The starting design is a nanobody against the ribosomal silencing factor RsfS from a Phycisphaerae bacterium, and it sits with all three binding loops, the CDRs, on the target. Nothing here is measured in a laboratory: structures and effects on binding alike are computed.

Target sequence: MGRRAVKAKKDARLREAMTAGAVTRTARRGTSNAQQAAALRLAVDSARVLADDRCEDVLVLDLRGLSGFCDYFVIATGTSDRQMRATCEHVEDLAADRGEKPFSRAGMDGSSWLILDFVDVVVHVFDSEHRDYYELETLWGDAPRIEWQR

Starting nanobody: QVQLVESGGGLVQAGGSLRLSCAASGSSFIVLGSGWYRQAPGKERELVAAINAGGTTKYADSVKGRFTISRDNAKNTVYLQMNSLKPEDTAVYYCNFELLVGSGRGISFQEYWGKGTPVTVSS

Numbering runs sequentially along each chain, without an antibody scheme. In CDR1, Ile30 rests on the target's aromatic Phe69, Phe73 and Trp140. In CDR2, Ala53 lies against the target's Leu139. CDR3 covers the target's strands, with Ile107 against Ile115, Asp117 and Val122, and hydrogen-bonds to the target's Arg25. This design is the current lead until a candidate outperforms it.

What happens on changing glycine 54 to tryptophan? This CDR2 glycine brushes the target's Tyr134, Glu135 and Thr138.

Result: The mutation is predicted to diminish binding greatly, and no reliable pose emerges. A large ring probably cannot fit where there was no side chain.

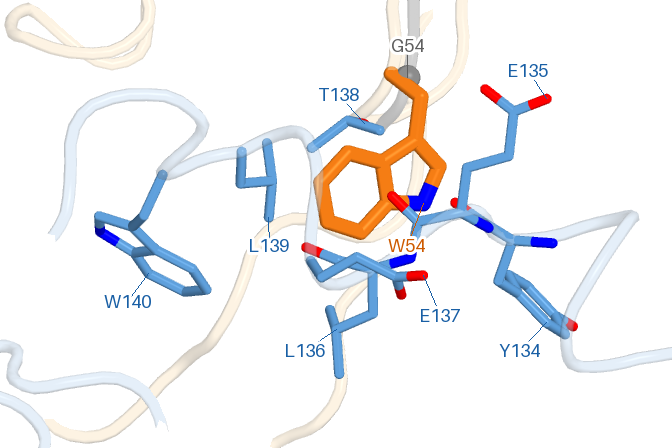
Glycine 54 to tryptophan beside target residues Tyr134 to Trp140, with the old side chain gray, the new one orange and the target blue in all close-ups. Here and below, any dashes link polar atoms that lie close in one sampled model; only those that persist from model to model count as bonds in the text.

How does phenylalanine 109 to histidine fare? In CDR3, the phenylalanine lies against the target's Gly107, Met108, Trp113 and Ile115.

Result: Predicted binding is essentially unchanged, and the lead stays. Histidine only grazes the target's Tyr134, and the binder's Gly104 loses its backbone hydrogen bond to Arg25. The binder's Leu100 gains contact with Trp113, perhaps compensating.

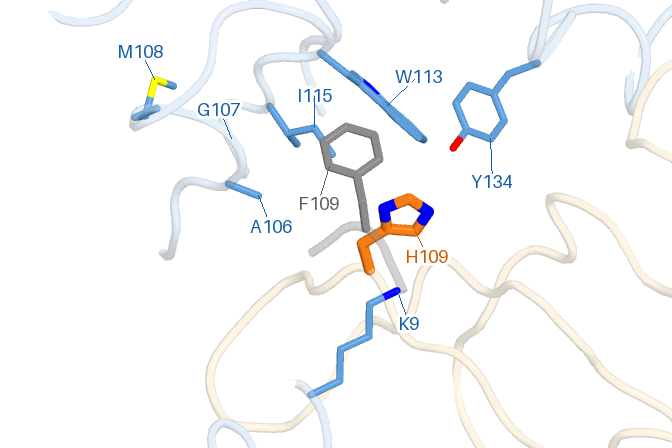
Phenylalanine 109 to histidine, with the target's Met108, Trp113, Ile115 and Tyr134.

What about glycine 54 to leucine, at the CDR2 position that skims the target's Tyr134, Glu135 and Thr138?

Result: This is a far poorer predicted binder, with no dependable pose. The site may be too tight for leucine too, or the loop may need glycine's flexibility.

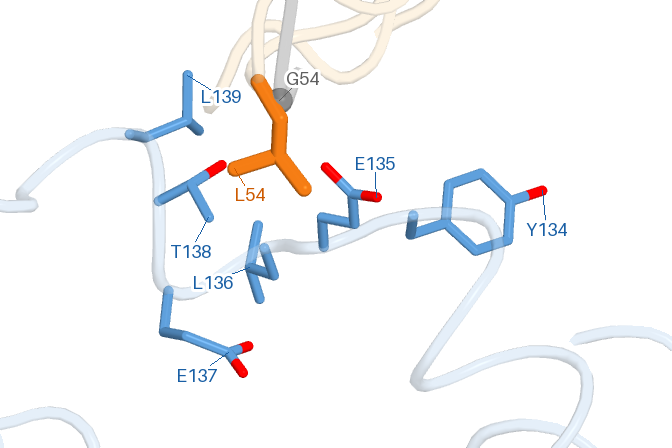
Glycine 54 to leucine, near the target's Tyr134, Glu135 and Thr138.

What does phenylalanine 109 to tyrosine do? It adds a hydroxyl to the ring lying on the target's Gly107, Met108, Trp113 and Ile115.

Result: The candidate is predicted to bind worse. The pose moves and tyrosine keeps only Met108, while the binder's Leu100 reaches Trp113 and Gly104 loses its bond to Arg25. The longer side chain may fit this patch poorly.

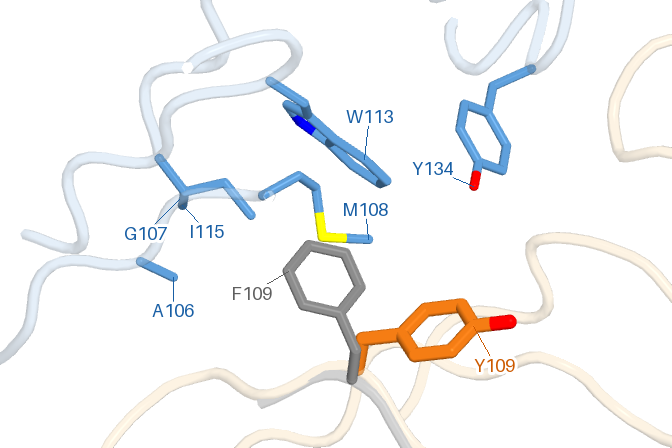
Phenylalanine 109 to tyrosine, with the target's Met108, Trp113 and Ile115.

What follows from serine 28 to threonine together with glycine 106 to tyrosine? The CDR1 serine rests on the target's Phe69, and the CDR3 glycine lightly touches Arg25, Phe103, Ser104 and Asp117.

Result: The pair is predicted to be very harmful, leaving the pose uncertain. Crowding by tyrosine is plausible, but neither mutation is tested alone.

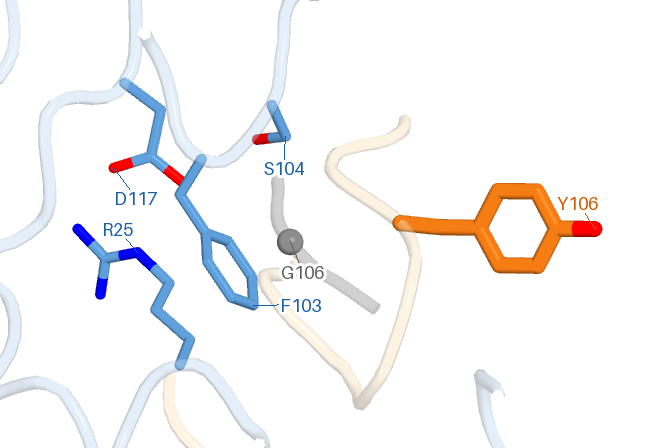
Glycine 106 to tyrosine, among the target's Arg25, Phe103, Ser104 and Asp117.

How about phenylalanine 109 to leucine, replacing the ring that covers the target's Gly107, Met108, Trp113 and Ile115?

Result: The mutation is predicted to boost binding, and this candidate becomes the current lead. In a shifted pose, leucine lies on Met108, the binder's Leu100 trades Ile115 for Trp113, and Gly104 loses its bond to Arg25. Tyrosine makes similar contacts, so these alone do not explain the gain; a compact, nonpolar side chain may simply settle better.

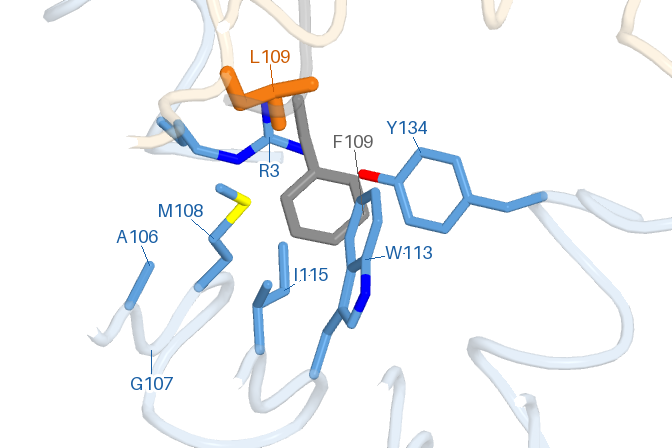
Phenylalanine 109 to leucine, with the target's Met108, Trp113 and Ile115.

What comes of serine 28 to phenylalanine plus glutamate 111 to aspartate? The serine now just brushes the target's Arg25 and Phe69, and the CDR3 glutamate has no lasting contact.

Result: A weaker binder is expected. Phenylalanine meets the target's Thr26 and Gly68, while aspartate finds no steady partner. The contacts do not explain the decline, and either mutation could be responsible.

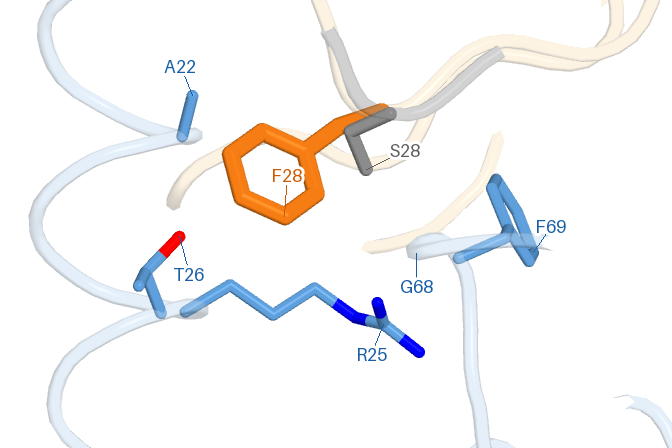
Serine 28 to phenylalanine, near the target's Thr26, Gly68 and Phe69.

What is the effect of glycine 54 to aspartate? In the current lead, this glycine's backbone hydrogen-bonds to the target's Thr138.

Result: This candidate is a poorer predicted binder, although its Arg105 gains contact with the target's Met18. Aspartate presses against the target's Glu135, where like charges probably repel. All three replacements suggest that this spot has little tolerance for a side chain.

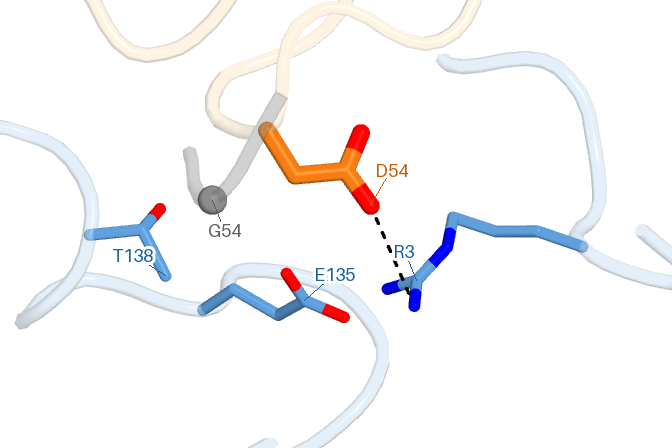
Glycine 54 to aspartate, with the target's Glu135 and Thr138.

How do glutamate 98 to glycine and glycine 106 to leucine fare together? Both are in CDR3, where the glutamate forms a salt bridge with the target's Arg4 and the glycine skims Phe103, Ser104 and Asp117.

Result: The candidate is predicted to bind much worse and has no convincing pose. The lost charge pair, added bulk at position 106, or both could be the cause.

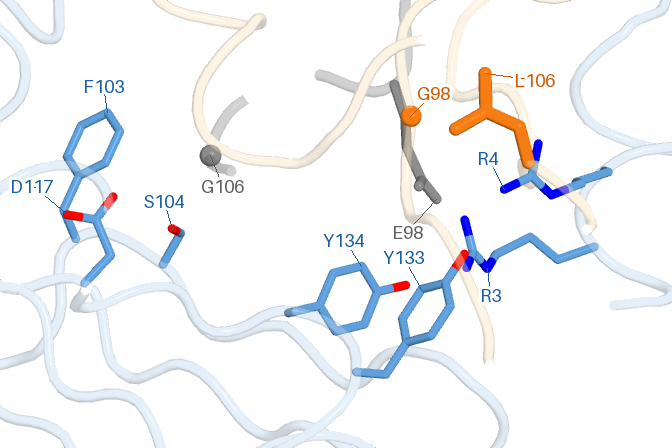
Glutamate 98 to glycine and glycine 106 to leucine, with the target's Arg4, Phe103, Ser104 and Asp117.

What about isoleucine 30 to tryptophan with serine 108 to asparagine? The isoleucine nestles against the target's Phe69, Phe73 and Trp140, while the CDR3 serine grazes Met108.

Result: Together they are predicted to diminish binding sharply, with no trustworthy pose. Tryptophan may overfill the aromatic cluster, though asparagine could also contribute.

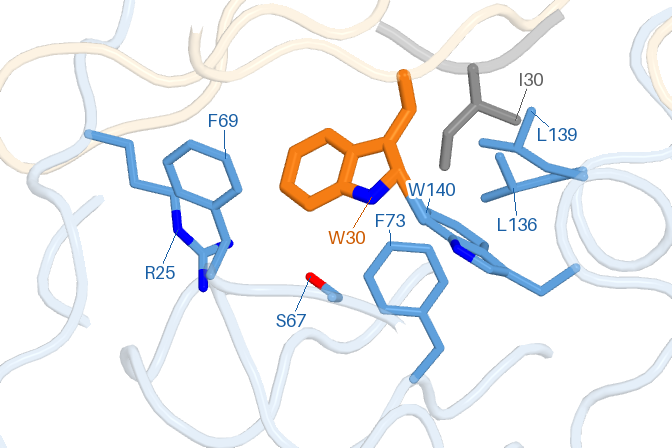
Isoleucine 30 to tryptophan, beside the target's Phe69, Phe73 and Trp140.

What happens with isoleucine 107 to valine and leucine 109 to tyrosine? The isoleucine contacts the target's Phe69, Ile115, Asp117 and Val122, and the leucine contacts Met108.

Result: A much weaker binder is expected. Valine loses Val122 but reaches Arg25 and forms backbone hydrogen bonds to Ser104 and Asp117. Tyrosine keeps Met108, and the binder's Thr56 bonds to Glu135. Tyrosine's earlier showing makes it a suspect, but valine's share is unknown.

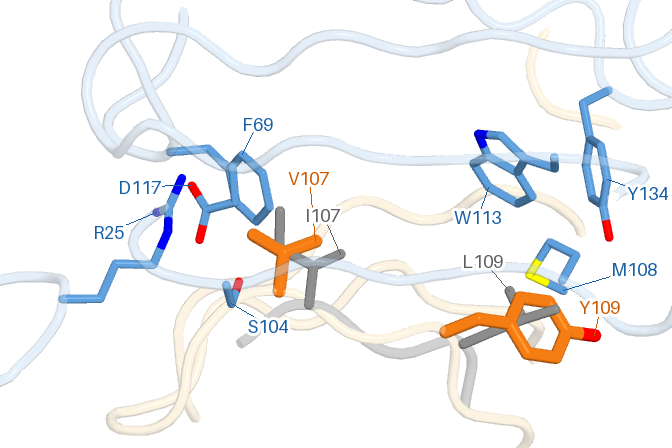
Isoleucine 107 to valine and leucine 109 to tyrosine, with the target's Phe69, Met108 and Asp117.

What do serine 28 to arginine and arginine 105 to methionine do? The serine lightly touches the target's Arg25 and Phe69, and the CDR3 arginine brushes Ser104.

Result: The pair is predicted to be helpful, and both mutations enter the current lead. The pose shifts, and the new arginine lies on the target's Phe69, hydrogen-bonds to its backbone and forms a salt bridge with Asp117. Methionine has no steady contact, and the binder's Ile107 leaves Val122. Arginine's reach and charge offer a likely explanation, though the mutations are not separated.

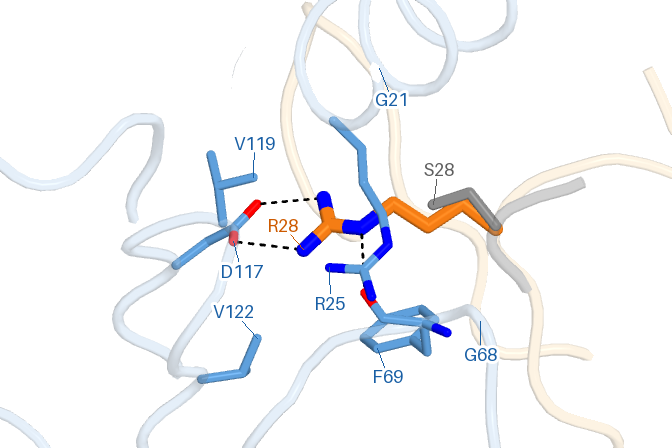
Serine 28 to arginine, with the target's Phe69 and Asp117.

How does leucine 32 to isoleucine fare alongside serine 103 to threonine? The CDR1 leucine rests on the target's Trp113 and Tyr134, and the CDR3 serine grazes Phe103.

Result: This is a much poorer predicted binder. The pose moves, isoleucine keeps only Tyr134, and threonine still grazes Phe103, while the binder's Glu98 gains a salt bridge with Arg3. Both new side chains branch near the backbone, which might disturb either loop.

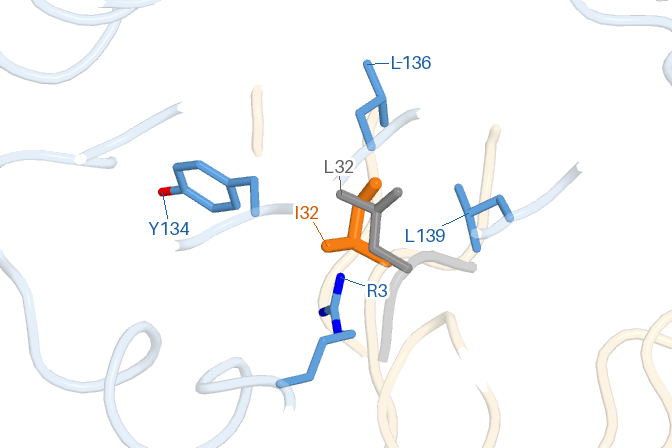
Leucine 32 to isoleucine, near the target's Tyr134, Leu136 and Leu139.

What does glutamate 98 to aspartate change? In the current lead, the glutamate makes only glancing contact with the target's Tyr134.

Result: The candidate is predicted to bind better and takes over as the current lead. Aspartate sits against the target's Arg3 in a salt bridge, suggesting that the shorter acid places its charge well. The binder's framework Asn73 also hydrogen-bonds to the backbone of Leu139, and its Glu111 meets Lys7, although its Leu32 leaves Trp113.

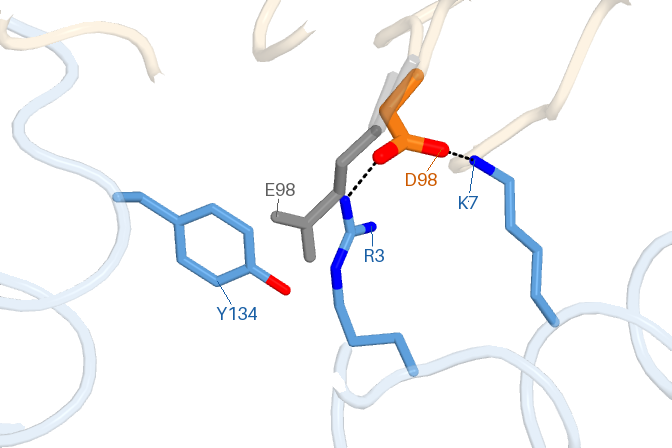
Glutamate 98 to aspartate, with the target's Arg3, Lys7 and Tyr134.

What about serine 108 to lysine, where the serine skims the target's Leu14 and Met108?

Result: The mutation is predicted to be very harmful. Lysine only brushes Met108, and the pose shifts. The binder's Leu32 regains Trp113, but its Asn73, Met105 and Glu111 lose the target's Leu139, Ala17 and Lys7, respectively. A long, charged side chain may suit these nonpolar neighbours poorly.

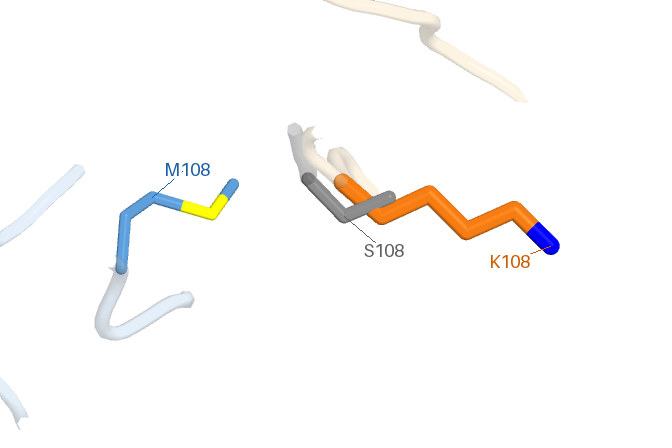
Serine 108 to lysine, beside the target's Met108.

How does valine 31 to leucine fare? This CDR1 valine has only slight contact with the target's Leu139.

Result: Binding is predicted to be far worse. Leucine still just grazes Leu139, yet the pose moves, with the same gain and losses elsewhere as for lysine 108. Its own contacts do not explain this; valine may help shape the loop.

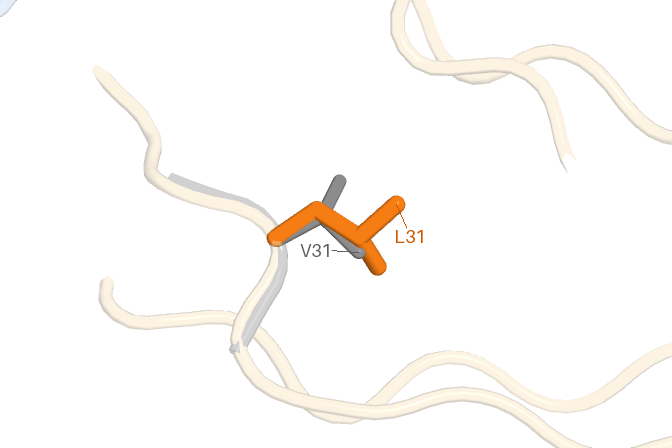
Valine 31 to leucine, with no target residue close enough to be drawn.

What follows from leucine 32 to glutamate? The leucine now rests on the target's Tyr134.

Result: The candidate is expected to be a far weaker binder, and its pose is unresolved. A charge is probably a poor substitute for leucine against this aromatic surface.

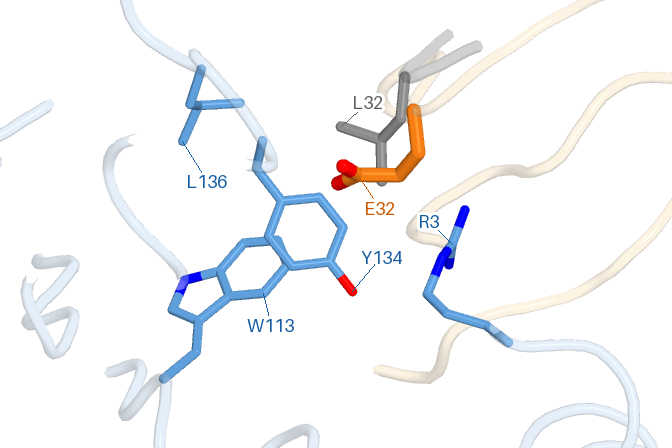
Leucine 32 to glutamate, near the target's Trp113, Tyr134 and Leu136.

What happens on changing phenylalanine 29 to aspartate? This CDR1 ring lightly touches the target's Phe69.

Result: The mutation is predicted to diminish binding greatly. Aspartate still brushes Phe69, but the pose shifts. The binder's Arg28 loses Phe69 and Asp117, landing on the target's Gly68 and near its like-charged Arg29, while the binder's Leu32 regains Trp113. Phenylalanine may support the loop that positions Arg28.

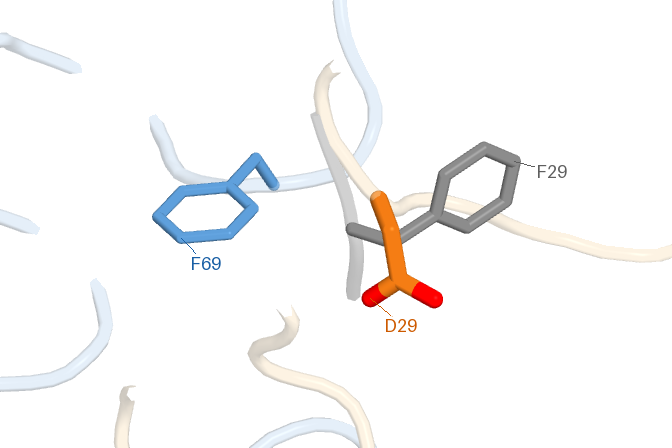
Phenylalanine 29 to aspartate, beside the target's Phe69.

The best design overall combines serine 28 to arginine, glutamate 98 to aspartate, arginine 105 to methionine and phenylalanine 109 to leucine. It is predicted to bind much better than the starting design, with a confidently modelled interface.

Final nanobody: QVQLVESGGGLVQAGGSLRLSCAASGSRFIVLGSGWYRQAPGKERELVAAINAGGTTKYADSVKGRFTISRDNAKNTVYLQMNSLKPEDTAVYYCNFDLLVGSGMGISLQEYWGKGTPVTVSS

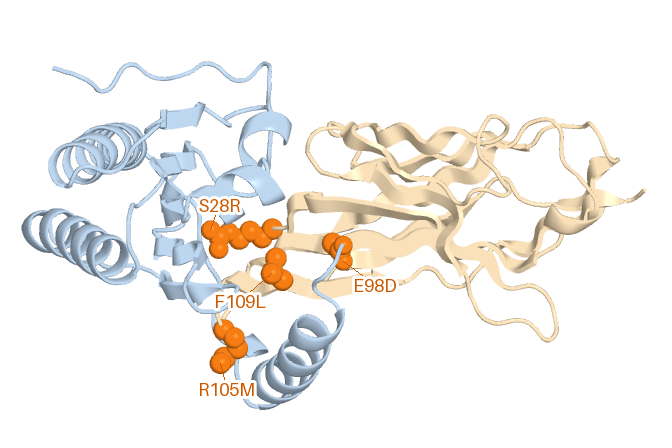
The final complex, with the target pale blue, the nanobody pale orange and side chains that differ from the start as orange spheres.

For this target, the predictions favor a nonpolar core of moderately sized side chains. The binder's Ile30 meets the target's Phe69, Phe73 and Trp140, and its Ile107 meets Phe69, Ile115 and Asp117. Leucines at binder positions 32, 100 and 109 cover the target's Tyr134, Trp113 and Met108, while the binder's Ala53 rests on Leu139 and its Met105 on Ala17 and Met18. Around this core, they favor matched charges: a long basic side chain at binder position 28 for the target's Asp117, and a short acid at 98 for its Arg3.

They also favor keeping the binder's Phe29, Val31, Gly54 and Ser108, and avoiding a charge at 32 or tyrosine at 109. Bulk at 30 or 106 looks unfavorable too, though that evidence comes only from paired mutations.